The target is a bacterial WD40 repeat domain-containing protein.

Target sequence: MRRLLVATLTTITLSAAHLLLTPTWSLSQAGGGQVTVTPTTDKVIAWSAAGGGVEESLQPGESIVTSGSRGHTGFVQTTHRLLGFSAGLRQWREVRLGVEERVGHHQLQPFLILAHTNQQVYGFQETRGHWTSVALGPNELVSQLRGHGHVAVAVTNERALGFSTYTGGFFDIAWTPQERVLSIDGGQNAMVVRTSSRTVIFKSQSNGWTEVR

Starting minibinder: NDDDDENIFANLSQETEEKRDKLYELYRQALIKIRAAGGGDDDDDGELSPAEQAVEQMFMRMMNQIMAQNQ

Predicted starting complex, target first:
Amino acid sequence: MRRLLVATLTTITLSAAHLLLTPTWSLSQAGGGQVTVTPTTDKVIAWSAAGGGVEESLQPGESIVTSGSRGHTGFVQTTHRLLGFSAGLRQWREVRLGVEERVGHHQLQPFLILAHTNQQVYGFQETRGHWTSVALGPNELVSQLRGHGHVAVAVTNERALGFSTYTGGFFDIAWTPQERVLSIDGGQNAMVVRTSSRTVIFKSQSNGWTEVR
Amino acid sequence: NDDDDENIFANLSQETEEKRDKLYELYRQALIKIRAAGGGDDDDDGELSPAEQAVEQMFMRMMNQIMAQNQ
Repeated sequence: MRRLLVATLTTITLSAAHLLLTPTWSLSQAGGGQVTVTPTTDKVIAWSAAGGGVEESLQPGESIVTSGSRGHTGFVQTTHRLLGFSAGLRQWREVRLGVEERVGHHQLQPFLILAHTNQQVYGFQETRGHWTSVALGPNELVSQLRGHGHVAVAVTNERALGFSTYTGGFFDIAWTPQERVLSIDGGQNAMVVRTSSRTVIFKSQSNGWTEVR
Repeated sequence: NDDDDENIFANLSQETEEKRDKLYELYRQALIKIRAAGGGDDDDDGELSPAEQAVEQMFMRMMNQIMAQNQ
């Protein structure tokens, strides 16, 4: 098993490097363009430039709460689940909501969704068509949800949770007991959180938060 | 809205933004090709395949280089 994985990884690494190093001046027509989401009574349909609509059927008793789209990403909140659409993969992916799970807010960006409930923070990476989640602690509340480009952040009374379209994962930084969040600013590839004690930065290409003096 | 010059920690030149966008699209297309070649759309556990891990690692290395050269 490991020998096959190592050999496969080496071969694929060389092929992947070739793909990434090749100039692609005509890539602007690849994949779906701007996504449009059309909700109906029994389904949602995602449209993009790359073919016909992609449908996701609703279950009996399931109704749409909100929907939207931005760039290559579609979002639907229903009474039962969150749906993320990837134009690149032409697929809907779901996260099912628990019985007492109540959705708060969401951030929709061209390649990501960040959403929170009373129980979880969810991140959708369009490029992989995949939802990742982080459980909230028993007294943890999300107070702010901000996104910009390739990064988004959920701020809670206990930590900041950064999400990046580059990795599709969450990284957190915990507050000290007296620390209060003062501001959140977004850049092209970074979110900056200023607190009563420090300034911390989450960059889309980083594997964590960096403290700035 | 929030991409004003006040983003001193994340301010990218137009040249750097163009390079980032092109590289990200290459990365995205590489992942699409890997999924198509493997027939894999059963990624319920979120694990990256070895091919996807390799592409992500190379993408991150190249992106860090682009960001380090931002002028």

All structures and binding effects described here were computed, and none has been tested experimentally.

Step 1 introduced D2Y in the binder's first helix and D41T in a loop. Neither aspartate had a lasting contact with the target. Predicted affinity was essentially unchanged, and the starting design remained the baseline. Y2 rested against target D185 while T41 stayed free, so the added contact brought no evident net gain.

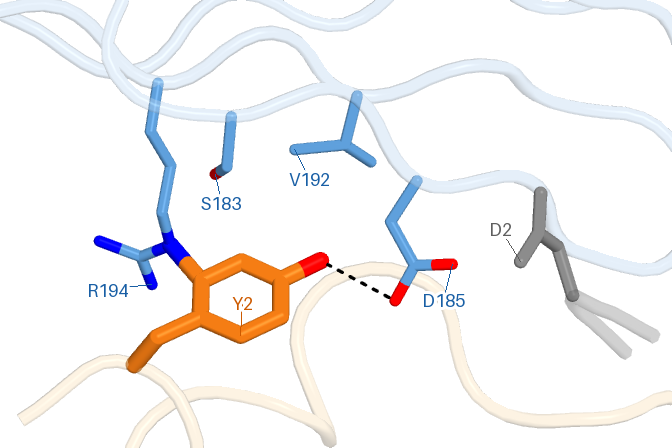
D2Y near target D185, V192 and R194, with the old binder overlaid on the new pose (old side chains gray, new ones orange and target residues blue in all close-ups). These views use one predicted model apiece and draw its polar contacts as dashes; the text counts only contacts that most of the models share.

Step 2 made K22L and E25K in the second helix, where neither original residue engaged the target. Predicted affinity was far lower, and the binder could no longer be placed reliably. Lost contacts could not explain this, though changing two charged residues may have disturbed the helix or its electrostatics.

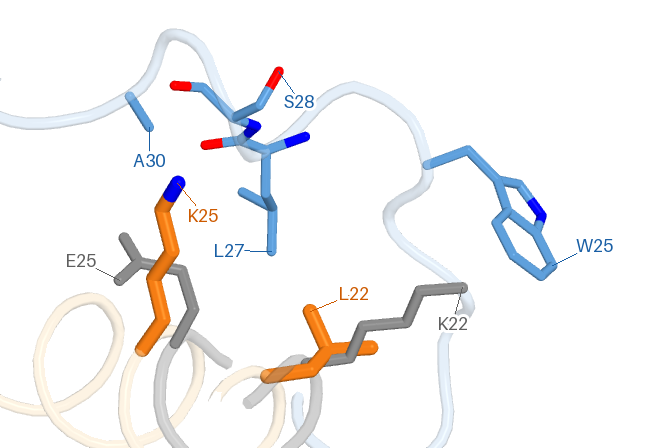
K22L and E25K overlaid on the earlier pose, near target W25, L27 and S28.

Step 3 paired R20I with Y27F in the same helix. R20 had hydrogen-bonded to target N189, and Y27 to the backbone of target Y166. The pair was predicted to destabilize the complex severely, leaving no trustworthy binding geometry. Neither new side chain can form those bonds, a plausible cause, although the two losses could not be weighed separately.

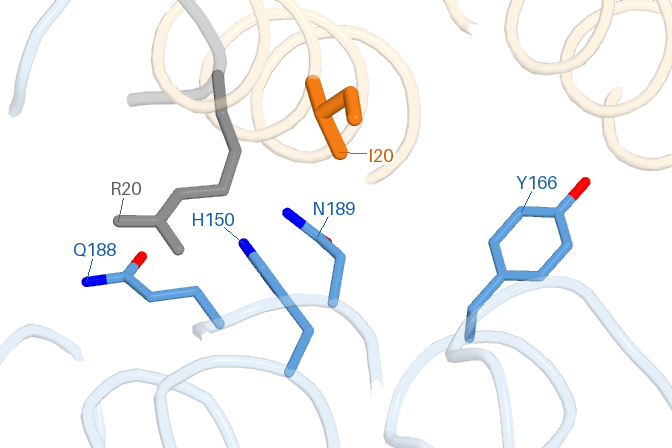
R20I with target H150, Y166, Q188 and N189.

Step 4 combined E25L, L31E, L48R and V55F. E25 had no regular partner, while L31 lay against target T127, the loop residue L48 against target R128, and V55, in the third helix, against target A16. The predicted effect was strongly negative, and the binder's position became uncertain. Burying a glutamate, placing arginine beside arginine or crowding a valine's site could each have contributed.

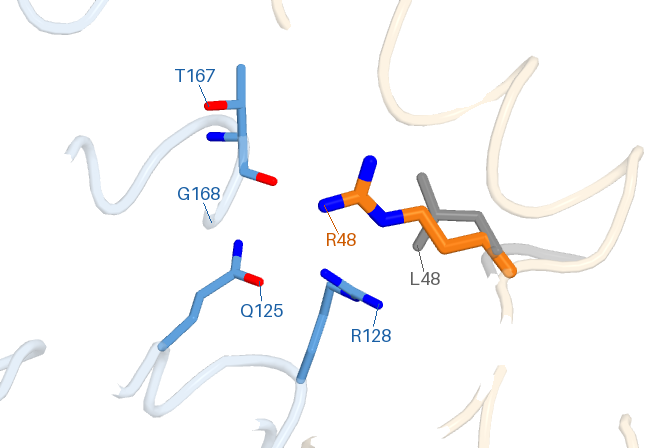
L48R overlaid on the earlier pose, near target Q125, R128 and T167.

Step 5 brought D5Y and A10L into the first helix, at positions with no persistent target contact. Predicted affinity was higher, and this became the baseline. Neither new side chain settled against the target, but the binder moved. Its N64 gained a hydrogen bond to the backbone of target Q205, while its L12 and E17 let go of target Q188. Any benefit was probably indirect, perhaps through the helix's shape or placement.

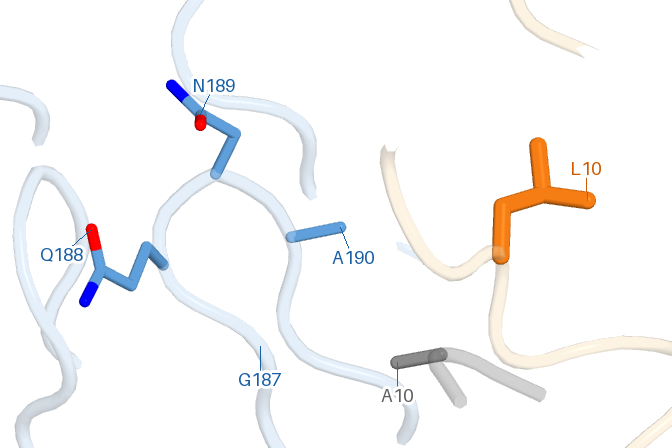
A10L with target G187, Q188, N189 and A190.

Step 6 tried K19Q, Y24R, E56Q and M60Y. K19 was free and E56 only grazed target Y166 and T167. Y24 nestled among target F111, H150 and Y166 and hydrogen-bonded to target T127, while M60 touched target Y166, T167 and Q205. The set was expected to reduce affinity sharply, and it gave no dependable complex. A charge in that aromatic pocket, or a rigid ring replacing flexible methionine, may have fitted poorly.

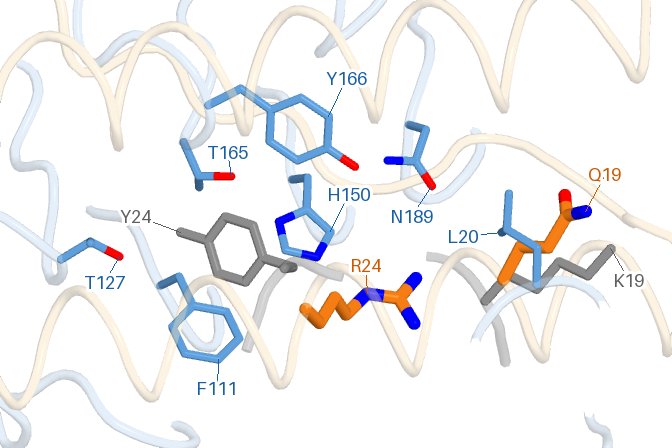
Y24R and K19Q overlaid on the earlier pose, near target L20, F111, T127, H150 and Y166.

In step 7 the mutations were L26I, E47K, F59W and M62Q. L26 and M62 had no stable contacts in this baseline, E47 brushed target R128, and F59 leaned on target Y166. Predicted affinity was much lower, with the binding mode unresolved. Lysine near target R128 could have been repelled, and tryptophan might have crowded its neighbors, but no single cause stood out.

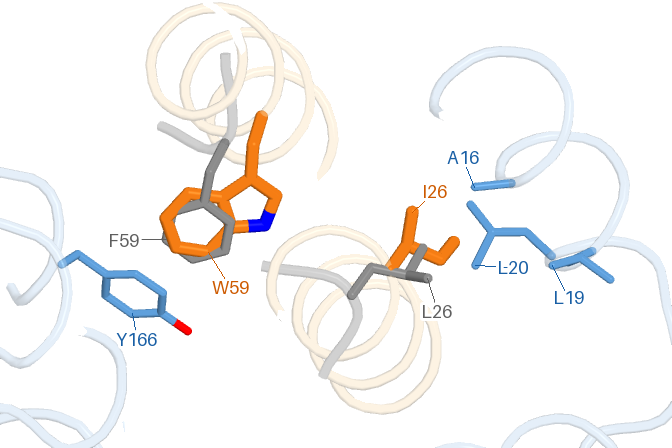
F59W and L26I with target A16, L19, L20 and Y166.

Step 8 joined D3E to E25L, both at binder positions without a consistent target partner. The predicted effect was again strongly negative, and no credible arrangement emerged. Since D3E was conservative, suspicion fell on the loss of E25, though its contacts offered no explanation.

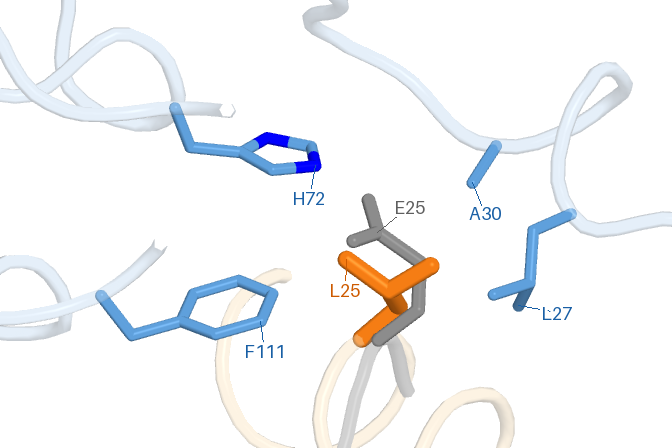
E25L with target L27, A30, H72 and F111.

Step 9 coupled E25L with M60I, replacing the uncontacted glutamate and the methionine that lay across target Y166, T167 and Q205. This was predicted to destabilize the complex greatly, and the binder found no well-defined seat. Branched isoleucine may have fitted less well than methionine, but the recurring E25L was an equally plausible cause.

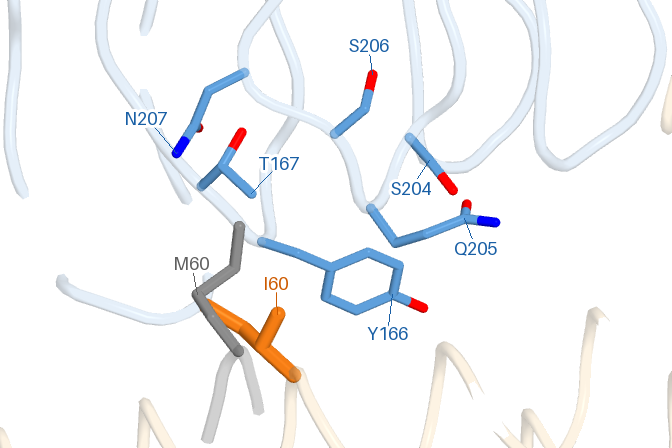
M60I with target Y166, T167, Q205 and S206.

Step 10 made D2A and Q29A, trimming two side chains that did not hold the target. Predicted affinity was lower. A2 just reached target R194, and the binder repositioned so that its D3 formed a salt bridge with that arginine. However, binder E6 approached the like-charged target D185, binder M60 left target T167, and binder Y27 and N64 lost their hydrogen bonds to the target backbone. Those costs probably outweighed the gain.

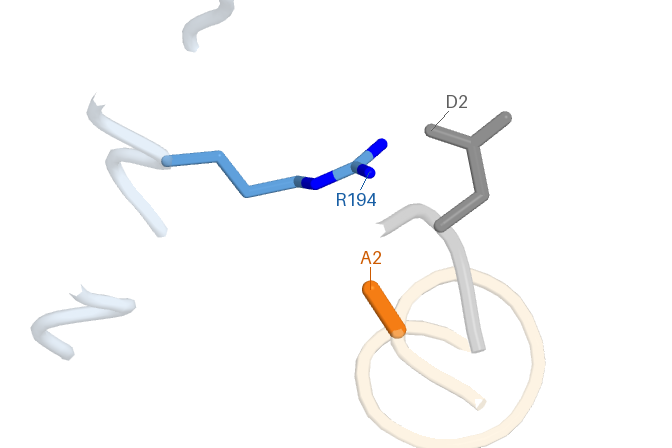
D2A near target R194, with the old binder overlaid on the new pose.

Step 11 comprised D4Q, K19E, E25F and R28K. K19 and E25 were unengaged, but D4 formed a salt bridge with target R194. R28 touched target H72, F111 and T127, hydrogen-bonding to the histidine and pairing with target E126. The set was expected to reduce affinity drastically, and the placement was unreliable. Lysine keeps arginine's charge but lacks its flat, multiply bonding tip, which may have mattered. So might the loss of D4 or E25.

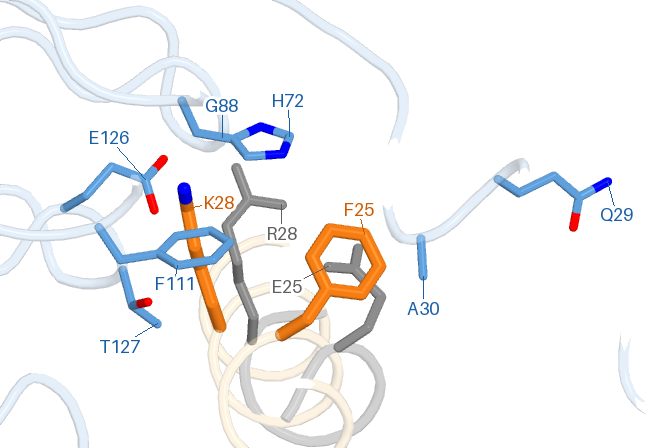
R28K and E25F overlaid on the earlier pose, near target H72, F111, E126 and T127.

Step 12 tested I8K, F9L, R20T and F59W. I8 was free, F9 skimmed target A190, R20 hydrogen-bonded to target Q188 and N189, and F59 rested on target Y166. The predicted effect was negative. K8 stayed free, L9 met target I201 and W59 still touched target Y166, but T20 hardly reached target N189. Despite new contacts elsewhere, binder N64 and M67 also lost target Q205 and N189, respectively. A weaker hold on this polar loop was a likely reason.

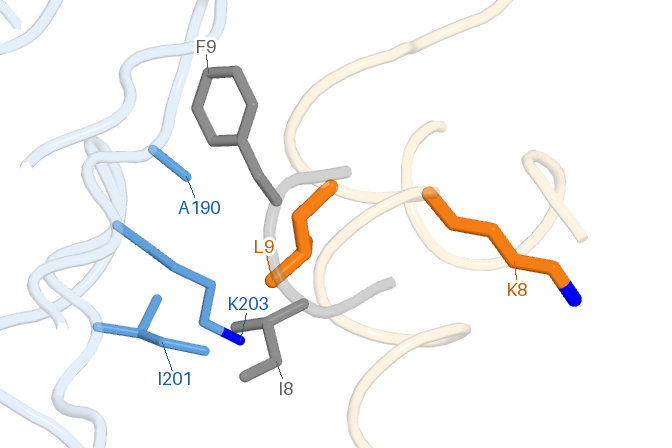
F9L and I8K near target A190, I201 and K203, with the old binder overlaid on the new pose.

Step 13 combined R35F, in the second helix, with E56Q, in the third. R35 had lain against target L89, and E56 had only a glancing contact with target Y166 and T167. The pair was predicted to stabilize the complex and was carried into the baseline. F35 covered target L89 and Q91, and Q56 settled against target T167. The binder also shifted, bringing its K19, L26 and A30 against target L19, S15 and I12, respectively. A neutral ring probably suited a leucine patch near target R93 and R128 better than another positive charge, though either mutation could have driven the gain.

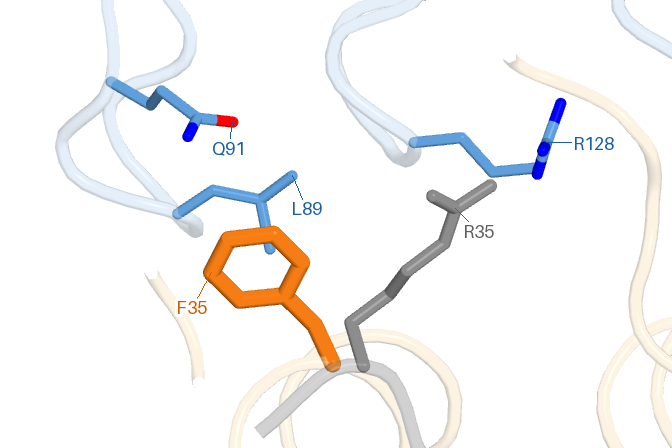
R35F with target L89, Q91 and R128.

Step 14 applied D2A, D3E, F9Q and Q29A. Of the original residues, only F9 had a firm contact, now with target K203. Predicted affinity was higher, making this the baseline. Q9 kept that contact and E3 stayed free. A2 lightly touched target V212 and R213, and A29 grazed target L27, while binder K19, K22 and L26 lost contacts. Polar glutamine may have suited the lysine's surroundings, but the contacts did not clearly explain the gain. D2A and Q29A had fared worse in step 10, so the accompanying sequence apparently mattered.

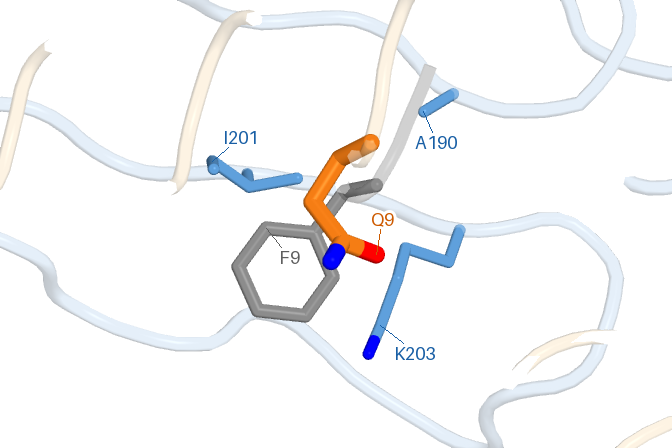
F9Q with target A190, I201 and K203.

Step 15 paired R20M with Y24F. R20 had hydrogen-bonded to target N189, and Y24 to target T127 from its pocket among target F111, H150 and Y166. Predicted affinity was far lower. Both new side chains stayed in contact, with F24 also reaching target T165, but both hydrogen bonds vanished. The binder moved as well, pulling its Y5 off target I201 and V212 and its E6 off target V192. Nonpolar contact seemingly could not replace at least one of those bonds.

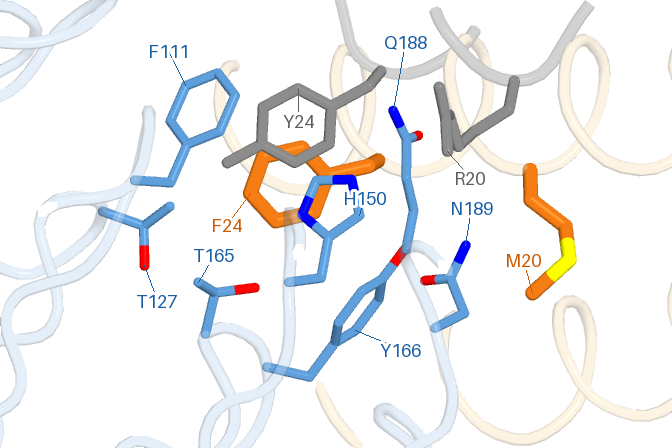
Y24F and R20M with target F111, T127, H150, Y166 and N189.

Step 16 put Y24F together with M58E. Y24 had the same pocket and hydrogen bond, and M58 touched target L20. The predicted effect was about neutral, so the baseline stood. E58 lost its contact, while F24 still filled the pocket and touched target T127. This suggested that the ring mattered more than its hydroxyl, and that R20M was the likelier problem in step 15.

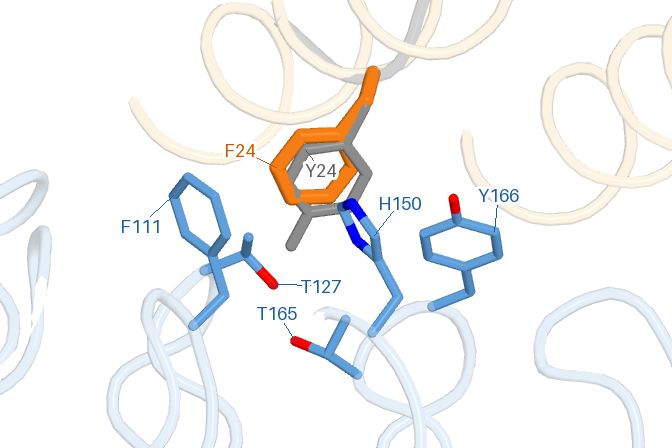
Y24F with target F111, T127, H150, T165 and Y166.

The best design came from step 14 and carried D2A, D3E, D5Y, F9Q, A10L, Q29A, R35F and E56Q. Its predicted affinity was far higher than the starting design's, and its interface was modeled with confidence.

Final sequence: NAEDYENIQLNLSQETEEKRDKLYELYRAALIKIFAAGGGDDDDDGELSPAEQAVQQMFMRMMNQIMAQNQ

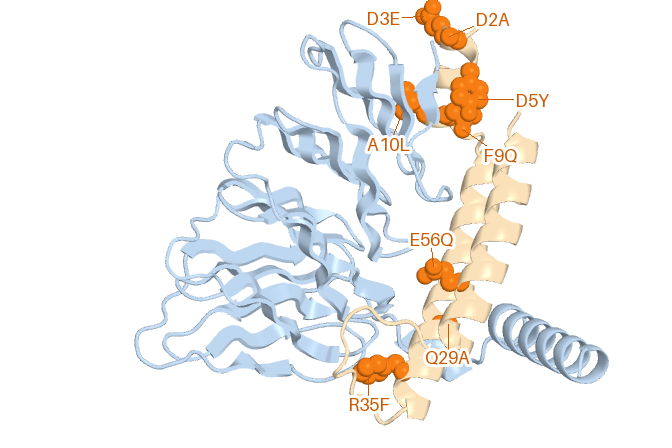
The final complex, with the target pale blue, the binder pale orange and side chains that differ from the start as orange spheres.

For this target, the predictions favored a second helix anchored by an aromatic ring at binder position 24, among target F111, H150 and Y166. They also favored keeping R20 for its bond to target N189, Y27 for the backbone of target Y166, and R28 for target E126. Every variant replacing R20 fared worse. Nonpolar L31 and F35 suited target T127 and L89.

In the third helix, the favored design surrounded target Y166 with F59, M60 and M63, set V55 against target A16 and L20, and used the amides of Q56 and N64 to bond to the target backbone. Acidic binder residues E6, D45 and E52 met target R194, R93 and R128, respectively. Binder Y5 and L10, initially without contacts, ended up against target I201 and V192 and their neighbors.

The predictions argued against positive charges near target R128, shortened or nonpolar side chains at binder position 20, and any of the tried replacements for binder E25, which accompanied a large predicted loss every time despite its lack of contacts. Because mutations always came in groups, these preferences for individual residues remain inferences.